# Reviewing antibody edits against archaeal Rpo11

A lone tryptophan sits on a helix of the target, among charged side chains and beside a β-sheet. The target is DNA-directed RNA polymerase subunit Rpo11 from a Candidatus Aenigmatarchaeota archaeon, and the binder is an antibody Fv. All structures and binding changes here are computed, not measured.

Target sequence: MELKKLEDTGKRLIAEFGEETIAFANMVKDKLWEDPSVKEAATIMEHPYLSKPKILVDVSRGSPQAALEKAAEKLSDEAKEFADKFKDALKK

Starting design: VH: EVQLVESGGGLVQPGGSLRLSCAASGFTSGPGSMHWVRQAPGKGLEWVAYINLRGGYTSYADSVKGRFTISADTSKNTAYLQMNSLRAEDTAVYYCARVDYVYGLTPAYWGQGTLVTVSS VL: DIQMTQSPSSLSASVGDRVTITCRASQSIYFLLAWYQQKPGKAPKLLIYSASNLYSGVPSRFSGSRSGTDFTLTISSLQPEDFATYYCQQGYFGDTPGTFGQGTKVEIK

Folding the sequences together gives this model.
């Protein structure tokens, strides 16, 4: 995964996903909204075919980078939980 | 279908108070913010306040700070604007608007507006 | 705070004309700009979000573009229903959310 910073003020980050889809960016955004330090989170795509997905994160405290790291960790934990449940369902 | 309906506008004397309501229907809970935008007669649009529906963060235009308070009751799908210490320059149509963050960071859904007249 | 300078303040045009309206931001807002249409006695309607994306149900004769801090709304062939006032709004949130341009009134010539 490759993130390109487009803007970073310490409290606001706008970053571009290099290889991920808008669907993945939206999953990250949804996890960011679970974080109490997040004031605003949005996904942005200027052109559906010619632009890469972007994410905006505003925080009231801490850093946008820390919020993104926590969101990614939550996504990873949910993926592990899904895999375990899927294995259990297939044994039945 | 998403609908926003404002109420609570009317005629009030300077120094008075009004409470505006914005009832939302036709959308599911999720990330979003509710905004109040006003338009004085014959003038342009002026953003007034917003509230983030999940975290409860609020922000206000300098012209209304300390006098207006935005709040929300998510169980009723309703946002409120408490307006105190009203002045003649607060006379406007007040629109309620919603940002759901699918269509950028600005409102995609607007109510019809409610008129507030502040006159002695 | 971010000021949005919209021009012209008004224009007269005929049905079928190409119309161009501009907004300039006082600082970088990246592509975080929306365009709205408003008719008398009605609420604004979203036309364009994130500088260039057409909102659902908006006719393809409307388009938006960006060059640095300059943003343009274009109506390629003006129709009778397009006579209205148009506003830009910056969507660059922070401690001072979304300011509007002063509006452009498009009138029948």
């Amino acid at each position: 995964m490759e993130l390109k910073k487009l803007e970073d003020t310490g409290k606001r980050l706008i970053a571009e996903f290099g290889e991920e889809t808008i669907a993945f960016a939206n999953m990250v955004k949804d996890k960011l909204w679970e974080d109490p330090s997040v004031k605003e989170a949005a996904t942005i795509m200027e052109h559906p075919y010619l632009s890469k997905p972007k994410i905006l994160v505003d925080v009231s405290r801490g850093s946008p980078q820390a919020a993104l790291e926590k969101a990614a960790e939550k996504l990873s934990d949910e993926a592990k939980e899904f895999a375990d449940k899927f294995k259990d369902a297939l044994k039945k | 279908e998403v609908q926003l309906v404002e109420s609570g506008g009317g005629l009030v004397q300077p120094g008075g108070s009004l409470r505006l309501s914005c009832a939302a229907s036709g959308f599911t809970s999720g990330p979003g913010s509710m905004h109040w935008v006003r338009q004085a007669p014959g003038k342009g649009l002026e953003w007034v306040a917003y509230i983030n529906l999940r975290g409860g963060y609020t922000s206000y235009a300098d012209s209304v700070k300390g006098r207006f308070t935005i709040s929300a009751d998510t169980s009723k799908n309703t946002a409120y604007l408490q307006m105190n210490s009203l002045r003649a320059e607060d006379t406007a149509v007040y629109y309620c608007a919603r940002v759901d963050y699918v269509y950028g960071l600005t409102p995609a859904y607007w109510g019809q507006g409610t008129l507030v007249t502040v006159s002695s | 705070d971010i000021q949005m300078t919209q021009s012209p303040s008004s224009l007269s045009a005929s049905v079928g004309d190409r119309v161009t309206i501009t907004c300039r931001a006082s600082q970088s807002i990246y592509f975080l700009l929306a365009w709205y249409q408003q008719k008398p006695g009605k609420a604004p309607k979203l036309l364009i979000y994130s500088a260039s994306n057409l909102y659902s149900g908006v006719p393809s004769r409307f388009s938006g573009s960006r060059s640095g801090t300059d943003f343009t709304l274009t109506i390629s062939s003006l129709q009778p229903e397009d006579f209205a006032t148009y506003y830009c709004q910056q969507g660059y949130f922070g401690d001072t959310p979304g300011t509007f341009g002063q509006g452009t009134k498009v009138e029948i010539k």

Binder residues are marked HC (heavy chain) or LC (light chain) and numbered sequentially along each chain. Each mutant is built on and compared with the working design, the best so far.

## LC Phe31→Met + LC Gly94→Asp

This pair, in CDR-L1 and CDR-L3, is predicted to disfavor binding. Neither the start nor the mutant docks convincingly, so contacts cannot say why.

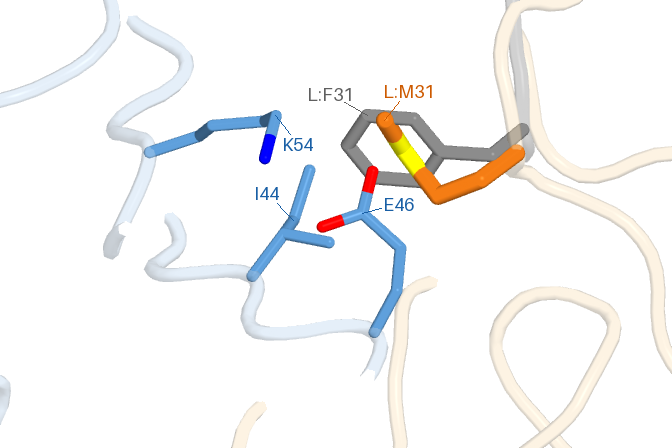
LC Phe31→Met near target Ile44, Glu46 and Lys54, with the old side chain gray, the new one orange and target residues blue. Only one of the repeated predictions is pictured each time, with dashes for its possible hydrogen bonds; a bond that most other predictions lack is treated as absent in the text.

## HC Gly30→Thr

With this CDR-H1 edit, predicted recognition of the target is far better, and the mutant becomes the working design. The threonine makes no consistent target contact. Replacing a flexible glycine may steady the loop, but that is an inference.

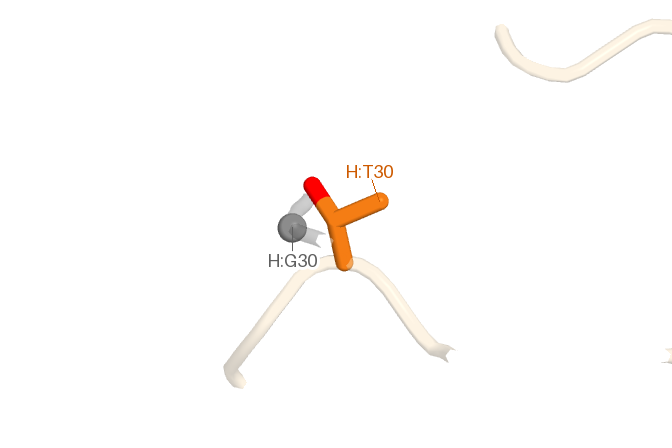
HC Gly30→Thr, with no target residue close enough to draw.

## HC Asn52→Gln + HC Tyr103→Asp + HC Leu105→Ile

Introducing these edits raises predicted affinity, and all three carry forward. The pose shifts. In CDR-H2, HC Asn52 lay against target Trp33; the longer glutamine reaches target Lys39, hydrogen-bonding to its backbone while keeping a bond to Glu40.

In CDR-H3, HC Asp103 pairs backbone to backbone with target Thr43, where tyrosine had no lasting contact, and HC Ile105 trades target Ile44 for Glu40 and Ala42. Credit cannot be divided here.

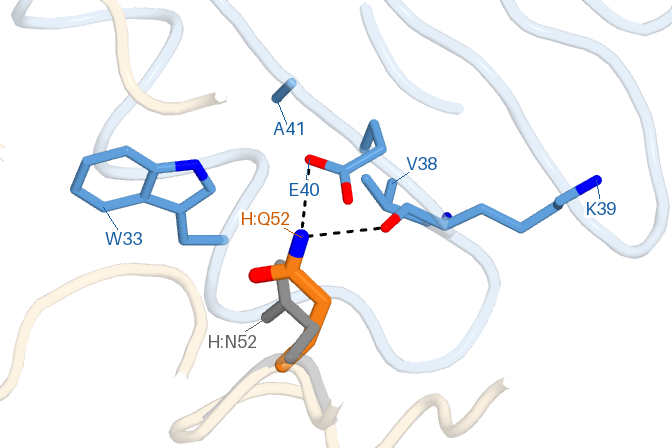
HC Asn52→Gln near target Trp33, Lys39 and Glu40, with the old binder laid onto the new pose.

## HC Gly32→Ser + HC Gln52→Asn + HC Asp103→Tyr

I'd call this combination a heavy loser for predicted binding. HC Asn52 returns to target Trp33 and misses Glu40, while HC Tyr103 gives up the Thr43 pairing. HC Arg54 also loses its salt bridges to target Asp30 and Glu34. HC Ser32, like the glycine, only grazes Trp33, so the two reversions seem the likelier causes.

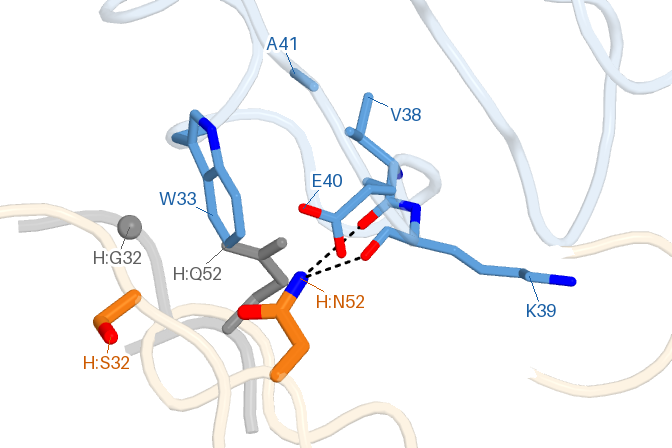
HC Gln52→Asn and HC Gly32→Ser near target Trp33, Lys39 and Glu40.

## HC Gln52→Asn + LC Asn53→Tyr + LC Gly94→Ser

Carrying these edits, the binder is predicted to be far weaker than the working design. No reliable pose remains. The edits disturb HC Gln52's bonds to target Lys39 and Glu40, LC Asn53's bond to the Met45 backbone, and a glycine near Arg12. Shortening HC Gln52 is again suspect, though not isolated.

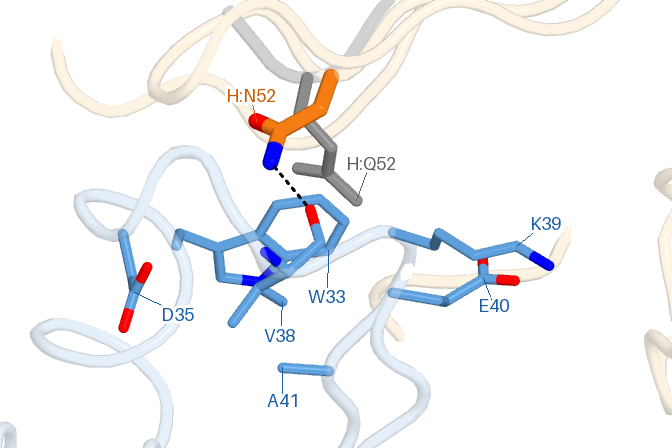
HC Gln52→Asn near target Trp33, Lys39 and Glu40.

## HC Val102→Thr + LC Tyr92→Gln + LC Gly94→Gln

These CDR3 edits disfavor binding in the model. LC Tyr92 rested on target Glu7 and Arg12 and hydrogen-bonded to Glu7; both new glutamines merely brush the target, so losing the ring's broad surface may matter. HC position 102 stays marginal, and HC Gln52 loses its bond to target Glu40.

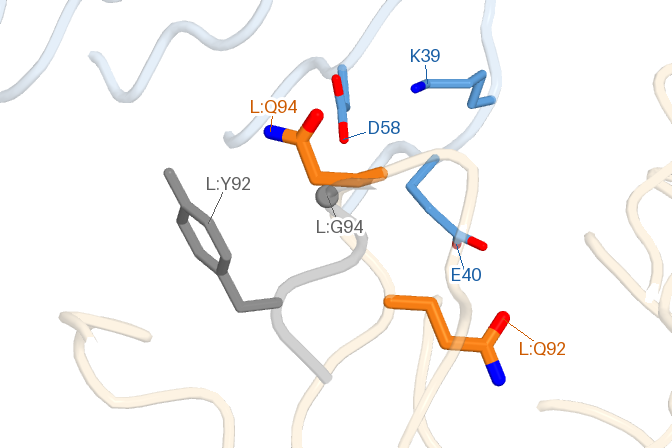
LC Tyr92→Gln and LC Gly94→Gln near target Lys39, Glu40 and Asp58, with the old binder laid onto the new pose.

## HC Pro31→Tyr + LC Gly94→Glu

In this mutant, predicted recognition is far poorer. Both positions previously made only glancing contact. HC Tyr31 now lies against target Asp30 and Trp33, and the LC Glu94 backbone bonds to Lys39. However, HC Gln52 loses its Lys39 packing and Glu40 bond, suggesting that the new contacts displace more useful ones.

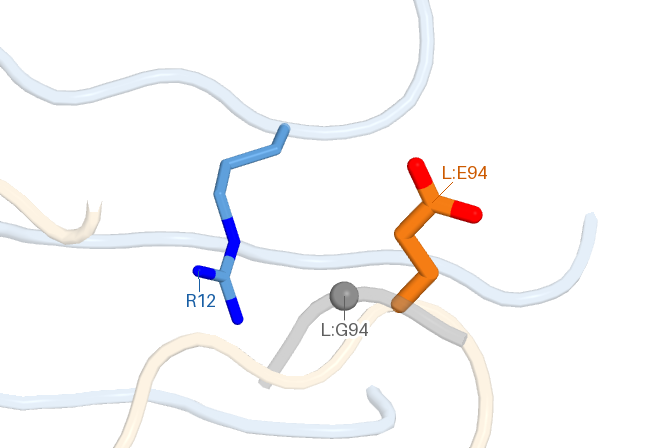
LC Gly94→Glu near target Arg12.

## LC Asn53→Tyr + LC Phe93→Tyr

Introducing these tyrosines lowers predicted affinity. In CDR-L2, LC Tyr53 extends asparagine's backbone bond with target Met45 to Glu46 and His47. But LC Tyr93 leaves the phenylalanine's seat on target Glu40, perhaps to accommodate its hydroxyl, and HC Gln52 again loses Glu40.

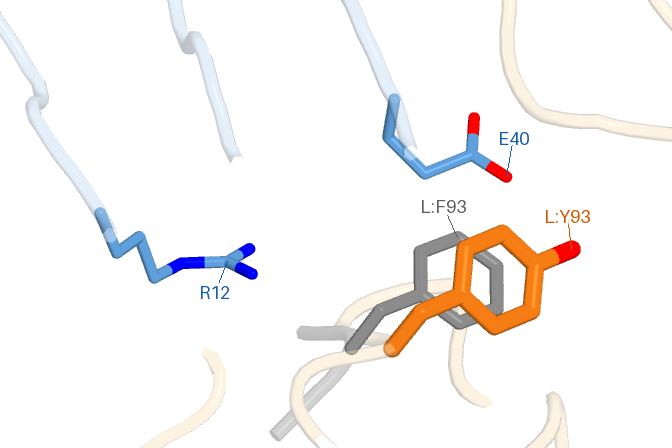
LC Phe93→Tyr near target Arg12 and Glu40.

## HC Gly104→Pro

I'd call this single edit a major loser for predicted binding, and it leaves no credible pose. The CDR-H3 glycine sits close to target Lys29, Trp33 and Glu40 through Ala42. Proline adds bulk and restricts the backbone, probably unsuitable where the loop runs between helix and strand.

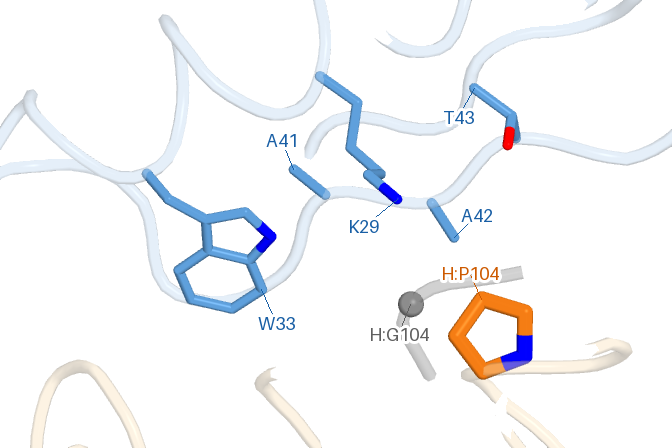
HC Gly104→Pro near target Lys29, Trp33, Ala42 and Thr43.

## HC Gly104→Asn + LC Phe93→Trp

With this pair, the binder is probably weaker than the working design. HC Asn104 fills the space by target Lys29, Trp33 and Ala42 and bonds to Thr43, but HC Asp103's backbone pairing with Thr43 disappears. LC Trp93 keeps target Glu40 and adds Asp58 and Arg12. The lost pairing may outweigh these gains.

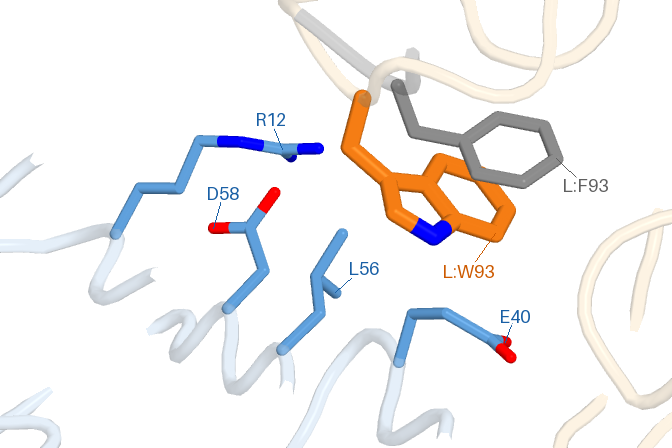
LC Phe93→Trp near target Arg12, Glu40 and Asp58.

## HC Tyr50→His + HC Arg54→Val + LC Asn53→Phe

These CDR2 edits are expected to disfavor binding. HC Arg54 bridged target Asp30 and Glu34 and leaned on Trp33; valine only rests on Glu34, leaving an acidic patch without its countercharge. HC His50 keeps the target Lys39 backbone bond and adds one to Glu40. LC Phe53 swaps the Met45 hydrogen bond for packing. The missing charge is a plausible cause.

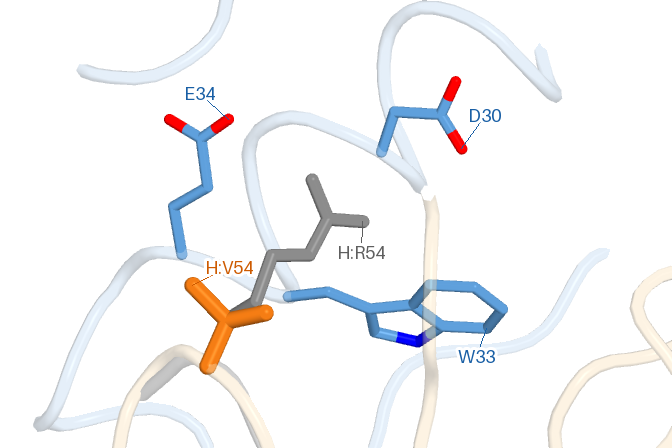
HC Arg54→Val near target Asp30, Trp33 and Glu34.

## HC Asp103→Tyr

With this reversion alone, computed recognition is far poorer and the pose becomes unreliable. Aspartate clearly matters relative to tyrosine, yet its contact with target Thr43 is through the backbone. A short side chain may let the loop approach the strand; a role for its charge is unproven.

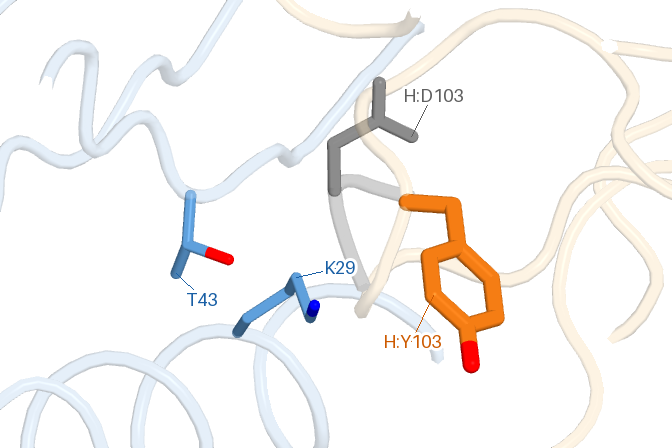
HC Asp103→Tyr near target Lys29 and Thr43, with the mutant laid onto the earlier pose.

## HC Gly55→Trp + LC Leu32→Phe + LC Asn53→Phe

Introducing these aromatics sharply lowers predicted affinity. HC Gly55 paired backbones with target Trp33; the tryptophan spreads over Glu34 through Pro36, and HC Gln52 loses both Lys39 and Glu40. The bulk may push CDR-H2 out of register. LC Phe32 keeps leucine's contacts with target Ile44 and Leu56, while LC Phe53 again forfeits the Met45 bond.

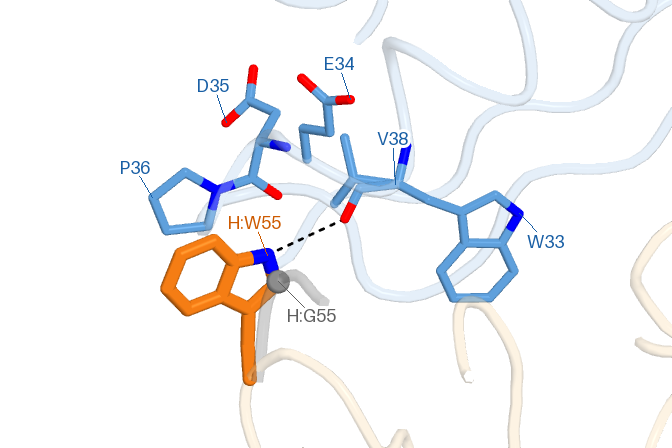
HC Gly55→Trp near target Trp33, Glu34, Asp35 and Pro36.

## HC Tyr50→Gln + HC Tyr57→Asp + LC Phe93→Asp

I'd call this set a heavy loser for predicted binding, with no dependable pose. It removes three rings that covered target Lys39, Glu40 and Ser60. The new aspartates may also be repelled by this partly acidic surface.

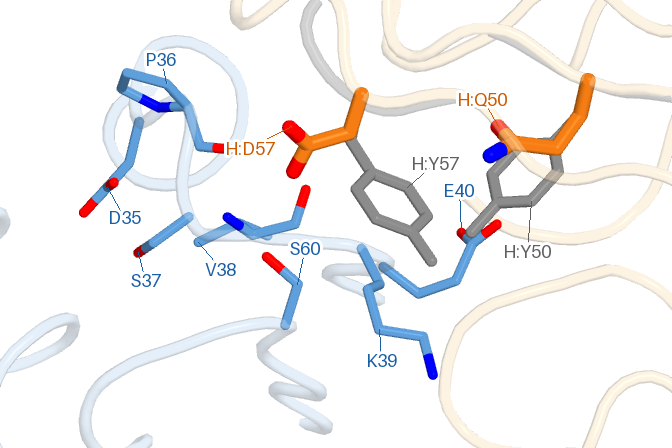
HC Tyr57→Asp and HC Tyr50→Gln near target Lys39, Glu40 and Ser60, with the mutant laid onto the earlier pose.

## HC Ser29→Asp + LC Phe31→Ile

Carrying this pair, the binder is probably stronger, and it becomes the working design. LC Phe31 rested on target Glu46; the compact isoleucine also reaches Ile44, and neighboring LC Tyr30 gains packing against both. HC position 29 makes no stable contact before or after. A closer CDR-L1 fit is the visible explanation, though neither edit is tested alone.

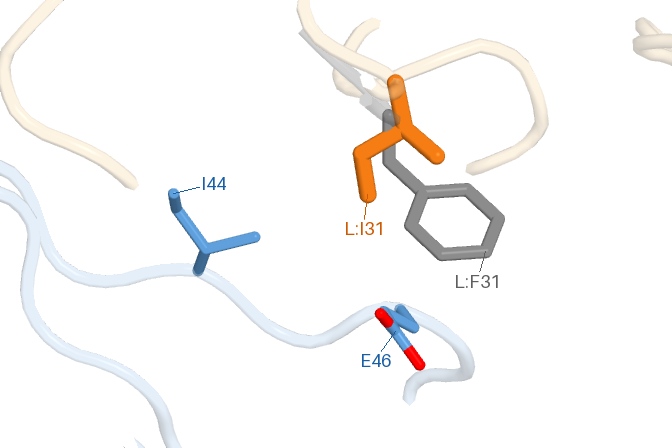
LC Phe31→Ile near target Ile44 and Glu46.

## HC Thr30→Arg + HC Pro31→Gly + LC Leu32→Ser

These CDR1 edits disfavor predicted binding. In the working design, HC Thr30 now bonds to target Asp30 and lies against Trp33; arginine does neither, despite its complementary charge. LC Ser32 loses leucine's hydrophobic contact with target Ile44. HC Gly31 still skims Trp33 but may loosen the loop.

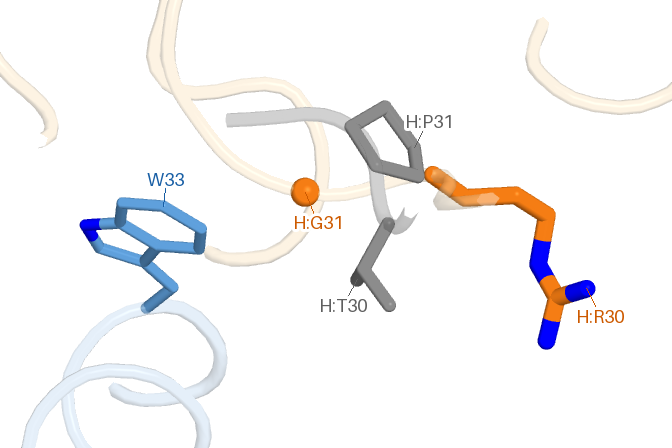
HC Thr30→Arg and HC Pro31→Gly near target Trp33, with the old binder laid onto the new pose.

## HC Gly104→Tyr + LC Tyr30→His + LC Leu32→Asp

In this mutant, predicted recognition is far poorer, and no convincing pose survives. A ring replaces the closely placed CDR-H3 glycine. LC Tyr30, which covered target Ile14, Ile44 and Glu46, shrinks, and a charge replaces the leucine against Ile44. Any of these could contribute.

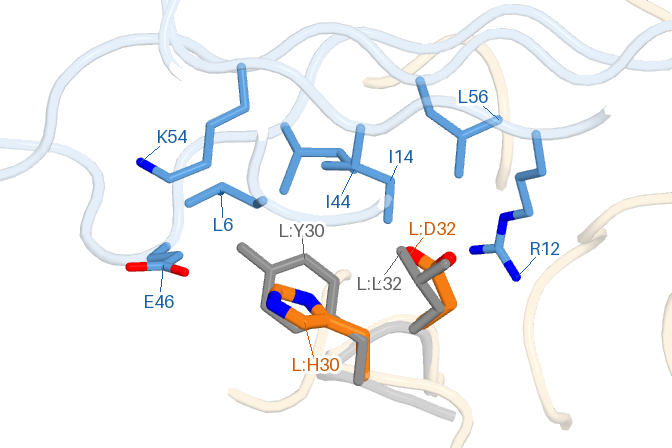
LC Tyr30→His and LC Leu32→Asp near target Ile14, Ile44 and Glu46, with the mutant laid onto the earlier pose.

## What the predictions favor

The best design combines HC Ser29→Asp + HC Gly30→Thr + HC Asn52→Gln + HC Tyr103→Asp + HC Leu105→Ile + LC Phe31→Ile. It has a confidently modelled interface and is predicted to bind far better than the start.

Final design: VH: EVQLVESGGGLVQPGGSLRLSCAASGFTDTPGSMHWVRQAPGKGLEWVAYIQLRGGYTSYADSVKGRFTISADTSKNTAYLQMNSLRAEDTAVYYCARVDYVDGITPAYWGQGTLVTVSS VL: DIQMTQSPSSLSASVGDRVTITCRASQSIYILLAWYQQKPGKAPKLLIYSASNLYSGVPSRFSGSRSGTDFTLTISSLQPEDFATYYCQQGYFGDTPGTFGQGTKVEIK

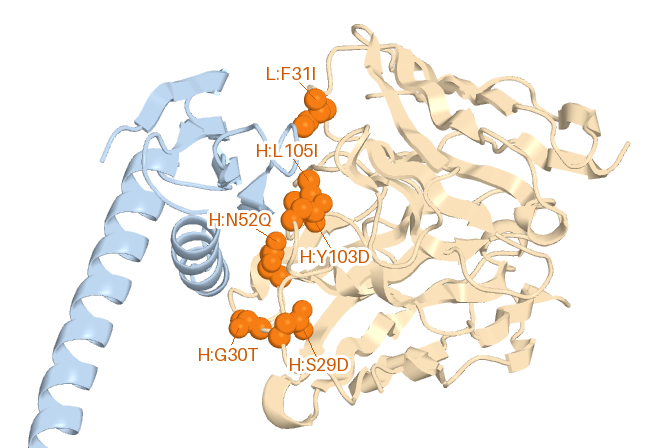
The final complex, with the target pale blue, the binder pale orange and side chains that differ from the start as orange spheres.

On the target's helix, the predictions favor a positive HC Arg54 across Asp30 and Glu34, with a small polar HC Thr30 and an aromatic HC Tyr101 against Trp33. Target Lys39 and Glu40 suit the long amide of HC Gln52, supported by HC Tyr50, HC Tyr57, HC Ile105 and a salt bridge from LC Asp95 to Lys39. Target Thr43 offers backbone pairing to the short HC Asp103. Target Ile44 suits hydrophobic cover from LC Tyr30, LC Ile31 and LC Leu32, with LC Asn53 bonding to the adjacent Met45 backbone.

The firmest predicted warnings, from single edits, are against tyrosine at HC 103 and proline at HC 104. Combined edits also argue against enlarging HC Gly55, HC Gly104 or LC Gly94, shortening HC Gln52, or putting polar residues at LC 32. Be wary of added contacts that cost the hydrogen bonds to target Glu40 or Thr43.